The target is a B12-binding domain-containing protein from Streptomycetaceae, and the binder is a small three-helix protein.

Target sequence: MSTDATLDVIVSGTESDSHTWNLVFLQLQLEDWGHRVRNLGPCLPGAELAAECRREAPDLIVLSSVNGHGESDGLSAVAELRAVPELADTPIVIGGKLGTGRQLQAGAGGGGGESMTRRLLDAGFSAVFHESAGLPEFERYVSALGAVKAGRTGRVLEELRAAPTP

Starting binder sequence: MSPPELFISVRRELAEMGDDRELRRAFLDLFRDYLENIDEEGGDPDEYVEEMLRLFREEVEERRRRRRQ

Co-folded model of the target and the binder:
Amino acid sequence: MSTDATLDVIVSGTESDSHTWNLVFLQLQLEDWGHRVRNLGPCLPGAELAAECRREAPDLIVLSSVNGHGESDGLSAVAELRAVPELADTPIVIGGKLGTGRQLQAGAGGGGGESMTRRLLDAGFSAVFHESAGLPEFERYVSALGAVKAGRTGRVLEELRAAPTP
Amino acid sequence: MSPPELFISVRRELAEMGDDRELRRAFLDLFRDYLENIDEEGGDPDEYVEEMLRLFREEVEERRRRRRQ
């Protein structure tokens, strides 16, 4: 019997990205994991995302971008979201194809993706999940949030710090 | 098929799998693989999803046939 709580999750595209099926996939995947999803669609300005969050605060906000402009759009959106006091402690994550191949290979040793991740985290994202390789990590992240909401905070925090064990 | 109708079809397909966790995971894995192929090949996203549904339905029916034998 599961003791994890159902999360109320917002899934949103980014302002410059018109792709839709990545959002549908995330919605279906989150629903299959047992969560409730509000899919706000593509091309959503950060201010409109923030307005929906103020109207009914979610447990988790998931941005997805696959058009290569995810960092720029993400930085703008997270600035809007963190300006909302009710969202100060709310997890906000971003995933997908966040940069072009050239941007991700930039820098010494091809470290452009790590630099992008650091900038996004510094701006207020709770986690960053690059492409499909990040789905197992995303699943673990969402599972941990469900446990935290169910009131098992101390054990969950200890498990997250200790190891990648399920 | 129109995009709203296609979305409904995808949701219905998943719902019809009920408690079969292995089948639902297989469907979502296939869906993810198709989305990755759209990005690489640049095709029409809706046509890729329609083809994904068709292939998945054929695979499910083939497995049922084998089990009936």
């Amino acid at each position: 019997m599961s003791t994890d709580a159902t999360l109320d999750v917002i899934v949103s595209g980014t302002e410059s990205d018109s792709h839709t099926w990545n959002l549908v996939f995330l919605q279906l995947q989150l629903e299959d994991w047992g969560h409730r999803v509000r899919n706000l669609g593509p091309c959503l300005p950060g201010a409109e995302l923030a307005a929906e969050c103020r109207r009914e605060a979610p447990d988790l906000i998931v941005l997805s971008s696959v058009n290569g402009h995810g960092e720029s759009d993400g930085l703008s959106a997270v600035a809007e979201l963190r300006a909302v006091p009710e969202l100060a402690d709310t997890p906000i994550v971003i995933g997908g194809k966040l940069g072009t191949g050239r941007q991700l290979q930039a820098g010494a040793g091809g470290g452009g993706g790590e630099s992008m991740t650091r900038r996004l985290l510094d701006a207020g994202f709770s986690a960053v999940f690059h492409e499909s390789a990040g789905l197992p990590e995303f699943e673990r992240y969402v599972s941990a949030l469900g446990a935290v909401k169910a009131g098992r905070t101390g054990r969950v925090l200890e498990e997250l710090r200790a190891a990648p064990t399920p | 098929m129109s995009p709203p109708e296609l979305f409904i079809s995808v949701r219905r397909e998943l719902a019809e799998m009920g408690d079969d966790r292995e089948l639902r995971r297989a469907f979502l894995d296939l869906f993810r693989d198709y989305l990755e192929n759209i990005d690489e090949e640049g095709g029409d996203p809706d046509e890729y999803v329609e083809e994904m549904l068709r292939l998945f339905r054929e695979e499910v029916e083939e497995r049922r046939r084998r089990r009936r034998q």

The structures and effects described here are all computed, not measured; they are likely to hold, but no experiment has checked them.

### Trial 1: R32M

The substitution is R32M, on the binder's second helix. Its predicted effect is strongly negative, and the starting design remains the running best. Arg32 lies against the target's Phe25, Ser132 and Leu135. With Met32, the model no longer places the binder with confidence, so there are no new contacts to compare. Methionine is also long and could in principle cover Phe25 and Leu135. It lacks arginine's positive charge, but the contacts don't show whether that is the cause.

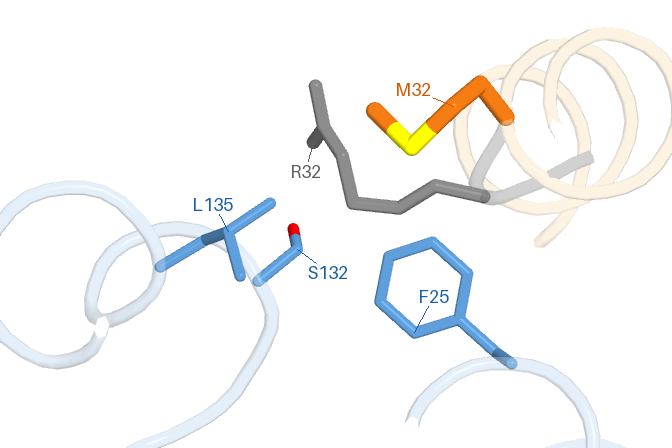
R32M, with the old side chain in gray, the new one in orange and the target's Phe25, Ser132 and Leu135 in blue. Each close-up shows one of several predicted models, with close polar atoms joined by dashes; the description keeps to bonds found in a majority of the models.

### Trial 2: L35I

This trial makes one substitution, L35I, also on helix 2. Predicted binding is greatly reduced, and the starting design stays in place. Leu35 sits against the target's Trp21 and Phe25; Ile35 keeps Trp21 but loses Phe25. Neighbors suffer too: Val10 comes away from Trp21, Leu28 from Phe25 and Arg32 from Ser132. Isoleucine is as greasy as leucine and the same size, so the likely problem is its different branching, which seems to suit this spot less well.

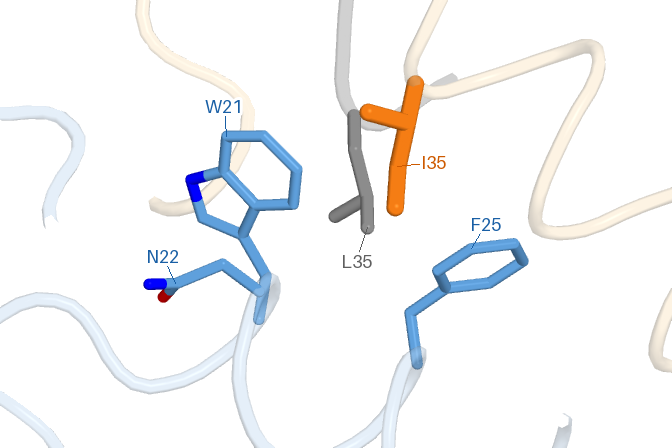
L35I beside the target's Trp21, Asn22 and Phe25.

### Trial 3: F7A and L14M

Two substitutions on helix 1 are made together, F7A and L14M. The design scores above the starting one, and both are carried forward in a new running best. Phe7 rests on the target's Val24, whereas Ala7 rests on Trp21. Leu14 covers the target's Leu28; Met14 still does, and also reaches Asp32. Methionine's longer, flexible chain may account for that added reach. The trial can't say how much each substitution contributes.

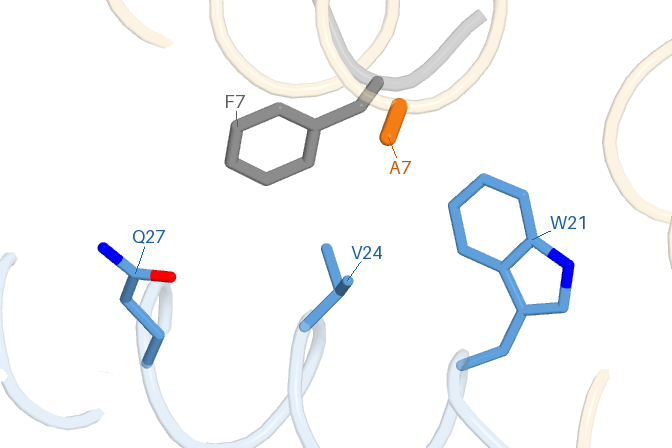
F7A, shown with the target's Trp21, Val24 and Gln27.

### Trial 4: L6Y and P45F

L6Y changes helix 1 and P45F changes helix 3. Together they score far below the running best, and neither is kept. Leu6 sits firmly on the target's Trp21, while Tyr6 makes only marginal contact with Thr20, Trp21 and Val24. Pro45 grazes Trp21; Phe45 settles against His19 and Trp21. Around them, Ala7 trades Trp21 for Val24, Val10 gains Leu28, and Asp46 loses its hydrogen bond to Trp21. Tyrosine is probably too bulky for leucine's place, though the pairing leaves the blame shared.

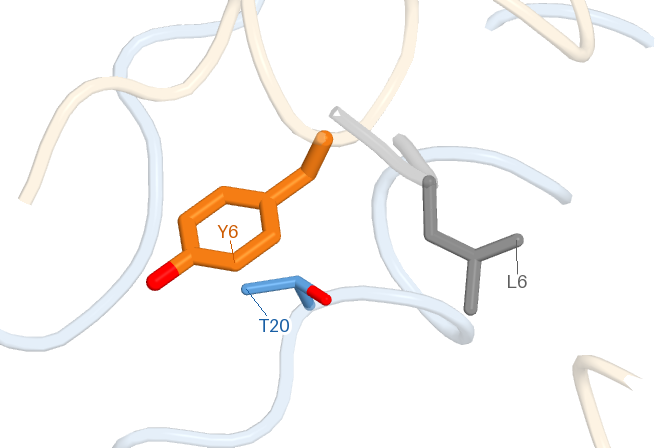
L6Y near the target's Thr20, with the old binder laid onto the new pose.

### Trial 5: R24G, F31Y and L35M

Three helix 2 substitutions are combined: R24G, F31Y and L35M. The predicted effect is strongly negative, with no confident placement left, so the running best is unchanged. Arg24 forms a salt bridge with the target's Asp32. Phe31 lies among Trp21, Val24, Phe25 and Leu28, and Leu35 covers Trp21 and Phe25. Glycine has no side chain with which to pair with Asp32, a plausible part of the loss. The shares of Tyr31 and Met35 can't be separated from it.

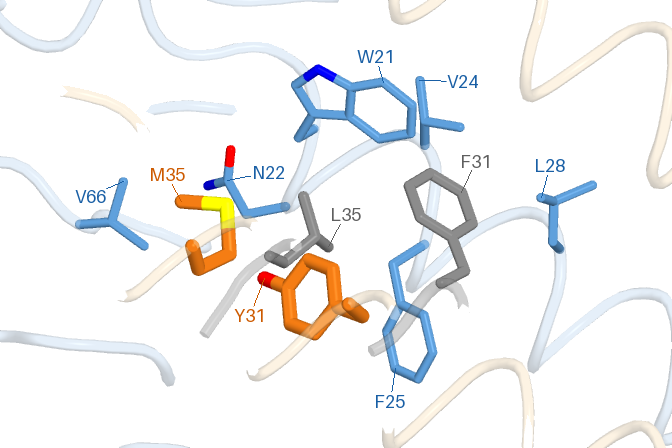
F31Y and L35M among the target's Trp21, Asn22, Val24, Phe25, Leu28 and Val66.

### Trial 6: R32E and L35E

Here R32E and L35E place two glutamates on helix 2. Predicted binding is far weaker than for the running best, which stands. Arg32 rests on the target's Phe25, and Leu35 on Trp21 and Phe25. No trustworthy pose remains for either glutamate. Negative charge is probably costly beside these large aromatic side chains, where little is available to offset it. Which of the two does more harm is not resolved.

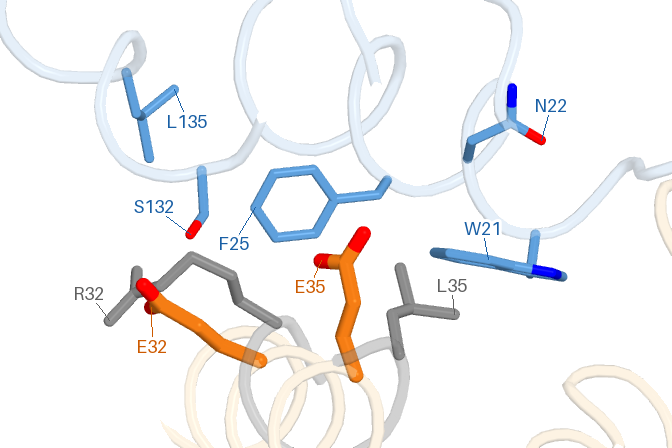
L35E and R32E with the target's Trp21, Asn22, Phe25, Ser132 and Leu135.

### Trial 7: V10P and R32A

V10P on helix 1 is paired with R32A on helix 2. Predicted binding is essentially unchanged, and neither substitution is carried forward. Val10 touches the target's Trp21; Pro10 touches Trp21 and Val24. Ala32 keeps arginine's contact with Phe25. Elsewhere, Ala7 loses Trp21, Phe31 loses Leu28, and Glu36 ends up near the target's Glu131, a like charge. Since alanine is uncharged yet tolerated here, lost charge alone is a poor explanation for the effect of R32M. Proline usually fits badly within a helix, so its neutral result deserves caution.

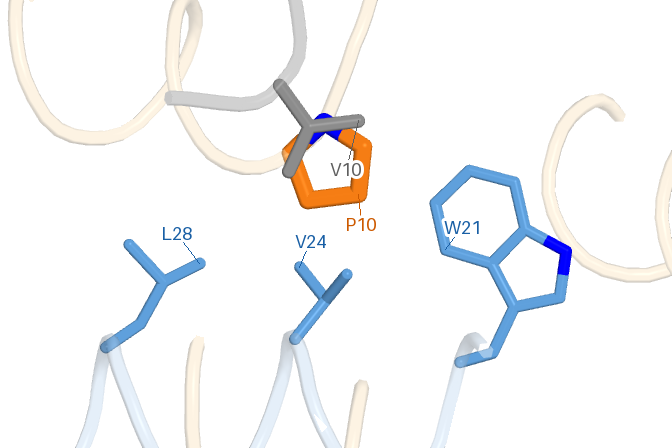
V10P beside the target's Trp21, Val24 and Leu28.

### Trial 8: M14L and L28S

M14L returns helix 1 to its starting residue at that position, while L28S alters helix 2. The pair scores far below the running best and is dropped. Met14 contacts the target's Leu28 and Asp32; the binder's own Leu28 covers Phe25, Leu28, Gln29 and Asp32. The model holds no confident pose after the change. Serine is small and polar, so it probably can't replace leucine's broad greasy surface. Leu14 was compatible with a confident starting pose, but its share here is untested.

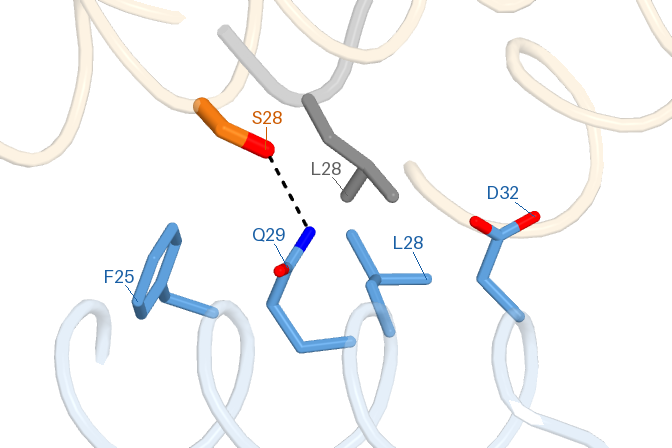
L28S facing the target's Phe25, Leu28, Gln29 and Asp32.

### Trial 9: E36R, E41Y and V49I

This trial joins E36R and E41Y on helix 2 with V49I on helix 3. Predicted binding is reduced, and none of the three is retained. Glu36 hydrogen-bonds to the target's Ser132, while Arg36 only grazes Glu131. Neither Glu41 nor Tyr41 makes a lasting contact with the target, and Ile49 stays on Trp21 as Val49 did. Arg24 also loses its packing against Asp32. The missing hydrogen bond may contribute, but the trial doesn't isolate it.

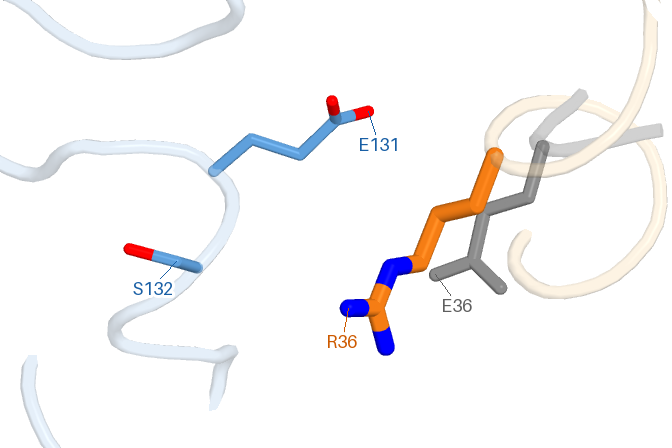
E36R near the target's Glu131 and Ser132.

### Trial 10: A15Y

A single helix 1 substitution, A15Y, leaves predicted binding about the same. The running best therefore keeps Ala15. Neither residue settles against the target in this setting, which agrees with the flat result. Tyrosine offers an aromatic ring and a polar hydroxyl, but in this pose neither finds a steady partner.

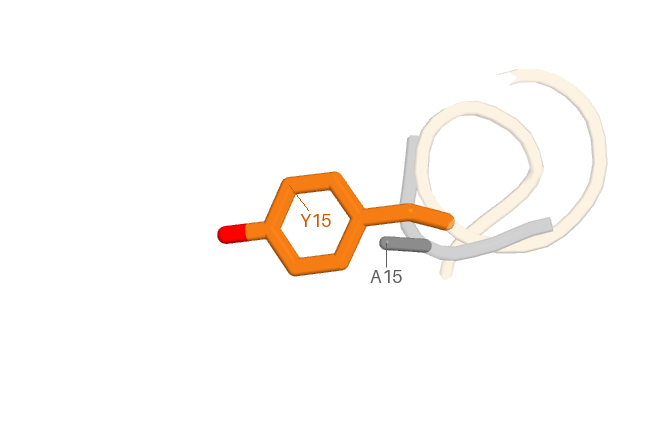
A15Y, with no target residue close enough to be drawn.

### Trial 11: L6V and L28V

L6V on helix 1 and L28V on helix 2 each shorten a leucine to valine. The predicted effect is strongly negative, and the running best stays as it is. Leu6 lies on the target's Trp21, and the binder's Leu28 spans Phe25, Leu28, Gln29 and Asp32. With both valines, confidence in the pose disappears. Valine is still greasy but smaller, so lost reach is the likely reason. The trial doesn't divide the loss between the two positions.

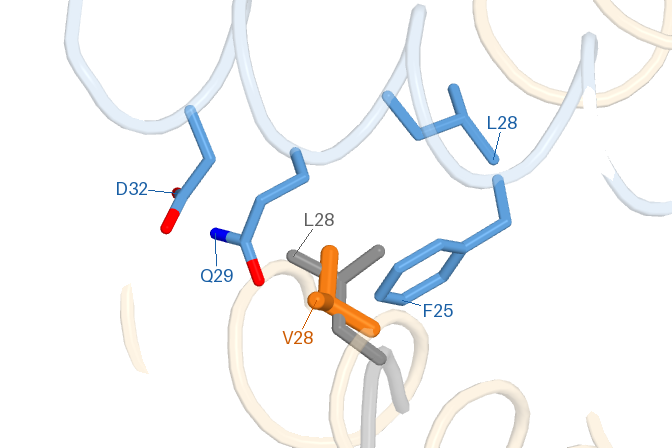
L28V facing the target's Phe25, Leu28, Gln29 and Asp32.

### Trial 12: P3T and V49I

P3T at the start of helix 1 is combined with V49I on helix 3. The predicted effect is positive, and both substitutions join the running best. Pro3 has no steady contact, whereas Thr3 rests on the target's Trp21. Ile49 keeps valine's place on the same residue. Glu36 loses its hydrogen bond to Ser132, so that bond doesn't appear decisive on its own. Added cover over Trp21 may explain the gain, but credit can't be assigned to either substitution.

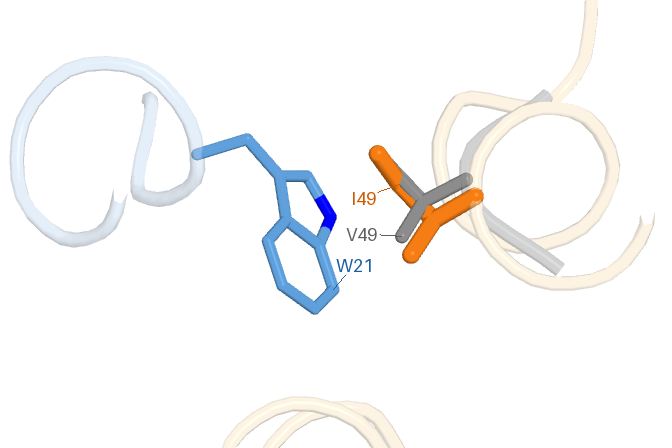
V49I against the target's Trp21.

### Trial 13: A15Y, M17L and E58R

A15Y is tried again, now with M17L on helix 1 and E58R on helix 3. The design scores above the running best, and all three are carried forward. Tyr15 now packs against the target's Leu28 and Glu31 and hydrogen-bonds to Gln27 and Glu31. Arg11 gives up its salt bridge with Glu31. Positions 17 and 58 have no steady target contact before or after. Tyrosine's mix of aromatic and polar character suits its new neighbors, but A15Y alone was neutral in an earlier background, so its share is uncertain.

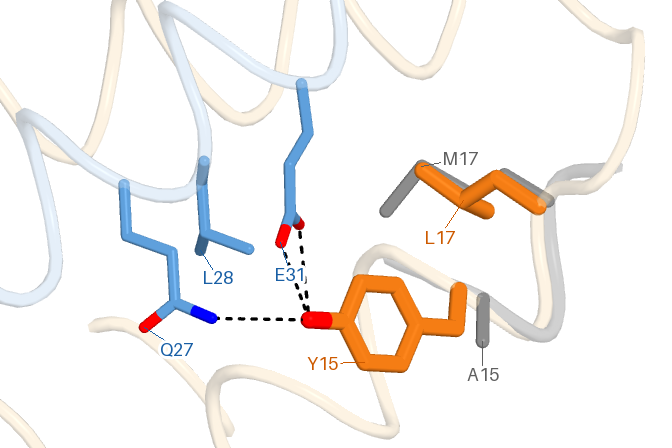
A15Y and M17L near the target's Gln27, Leu28 and Glu31.

### Trial 14: S9R and R11V

Both substitutions, S9R and R11V, fall on helix 1. Predicted binding is unchanged to within a small margin, and neither is adopted. Position 9 makes no steady target contact as serine or arginine. Arg11 lies along the target's Leu28, and Val11 does the same, while Tyr15 loses its own contact with that residue. Valine's greasy side chain is a reasonable partner for Leu28, which may be why losing arginine's charge costs little here.

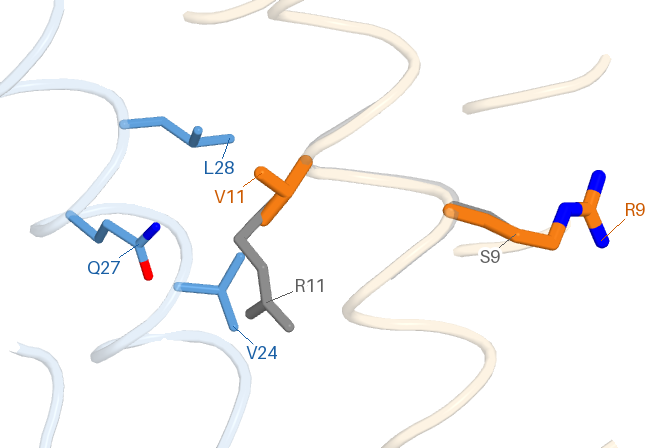
R11V and S9R with the target's Val24, Gln27 and Leu28.

### Trial 15: V10S, M14Y and I49Q

V10S and M14Y alter helix 1, and I49Q alters helix 3. Predicted binding falls sharply, and the running best is kept. Val10 and Ile49 both lie on the target's Trp21, while Met14 covers Leu28 and Asp32. None of the replacements has a dependable pose. Two greasy contacts with Trp21 become polar at once, a likely source of the loss, though Tyr14 may also contribute.

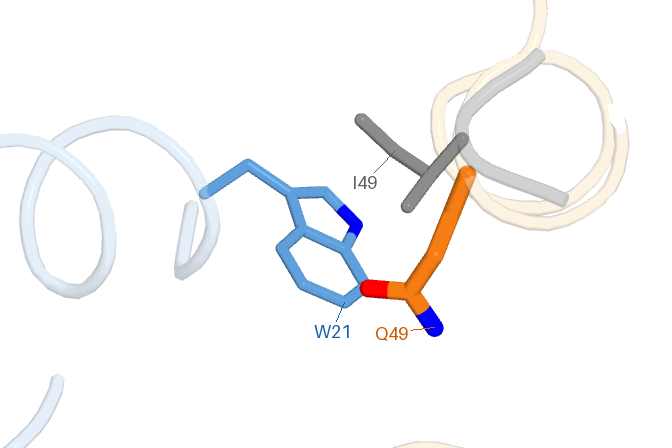
I49Q at the target's Trp21, with the variant laid onto the earlier design's pose.

### Trial 16: Y48H

Y48H, on helix 3, is made alone. It scores above the running best and is carried forward. Neither Tyr48 nor His48 has a steady contact with the target. The one recorded gain is elsewhere: Leu35 now also touches the target's Asn22. That is a thin basis for an explanation, so the cause of the improvement remains open.

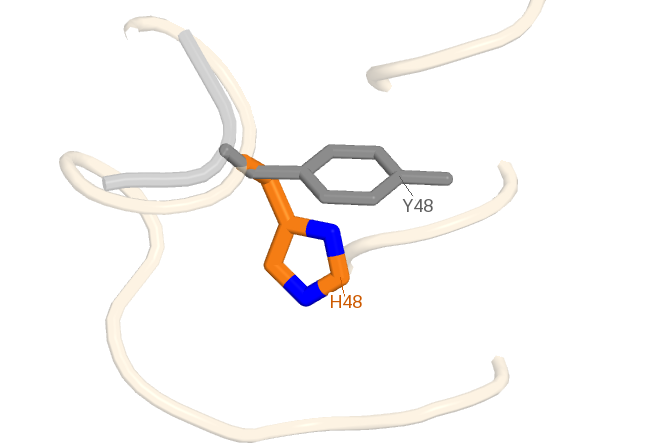
Y48H, with no target residue close enough to be drawn.

### The overall best

The design from trial 16 is the overall best. It carries P3T, F7A, L14M, A15Y, M17L, Y48H, V49I and E58R, and its predicted binding is far better than the starting design's.

Final binder sequence: MSTPELAISVRREMYELGDDRELRRAFLDLFRDYLENIDEEGGDPDEHIEEMLRLFRREVEERRRRRRQ

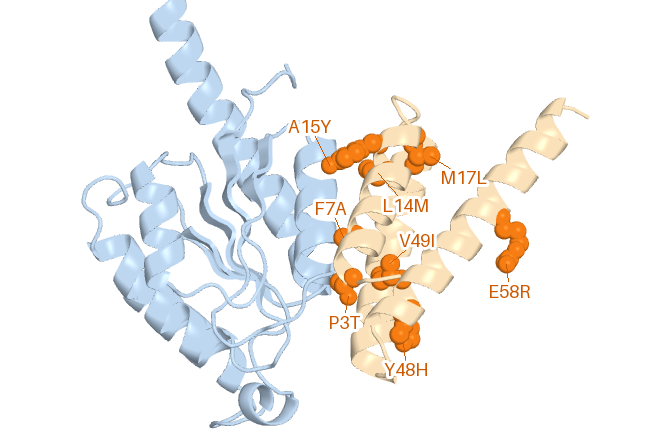
The whole final complex, with the target in pale blue, the binder in pale orange and the side chains that differ from the start as orange spheres.

### What this target wants from a binder

The predictions favor a greasy surface built around the target's Trp21, Phe25 and Leu28. Leu6, Ala7, Val10, Leu35 and Ile49 gather on Trp21, with Thr3 at the edge and Asp46 adding a hydrogen bond. Position 6 favors leucine: tyrosine and valine both appear in strongly negative trials, though never alone. Position 49 accepts valine or isoleucine, and glutamine is best avoided.

Positions 28, 31 and 35 on helix 2 form the center. Leucine is the safest choice at 28, since serine and valine both accompany large predicted losses. Position 35 is the clearest case, because even isoleucine alone is costly there. Phe31 touches much of the greasy patch and is best left alone, though its only replacement came in a group.

Around this center, polar partners matter. Arg24 pairs with the target's Asp32, and Met14 reaches the same residue while covering Leu28. Tyr15 can serve Leu28 and Glu31 together, but its benefit depends on the surrounding design or on its companions. Position 11 tolerates arginine or valine. Arg32 is a sound default: methionine is strongly disfavored, while alanine passes in a neutral pair. Glu36 can bond to Ser132, a useful but apparently not essential contact.

The main things to avoid are negative charge against Phe25 and Trp21, and shortened or polar side chains at the central leucines. Asp39 still sits near the target's Glu131, a like charge, so a neutral residue there is a reasonable but untested idea. The gain from Y48H is a reminder that positions away from the interface can also matter in the predictions, for reasons the contacts don't reveal.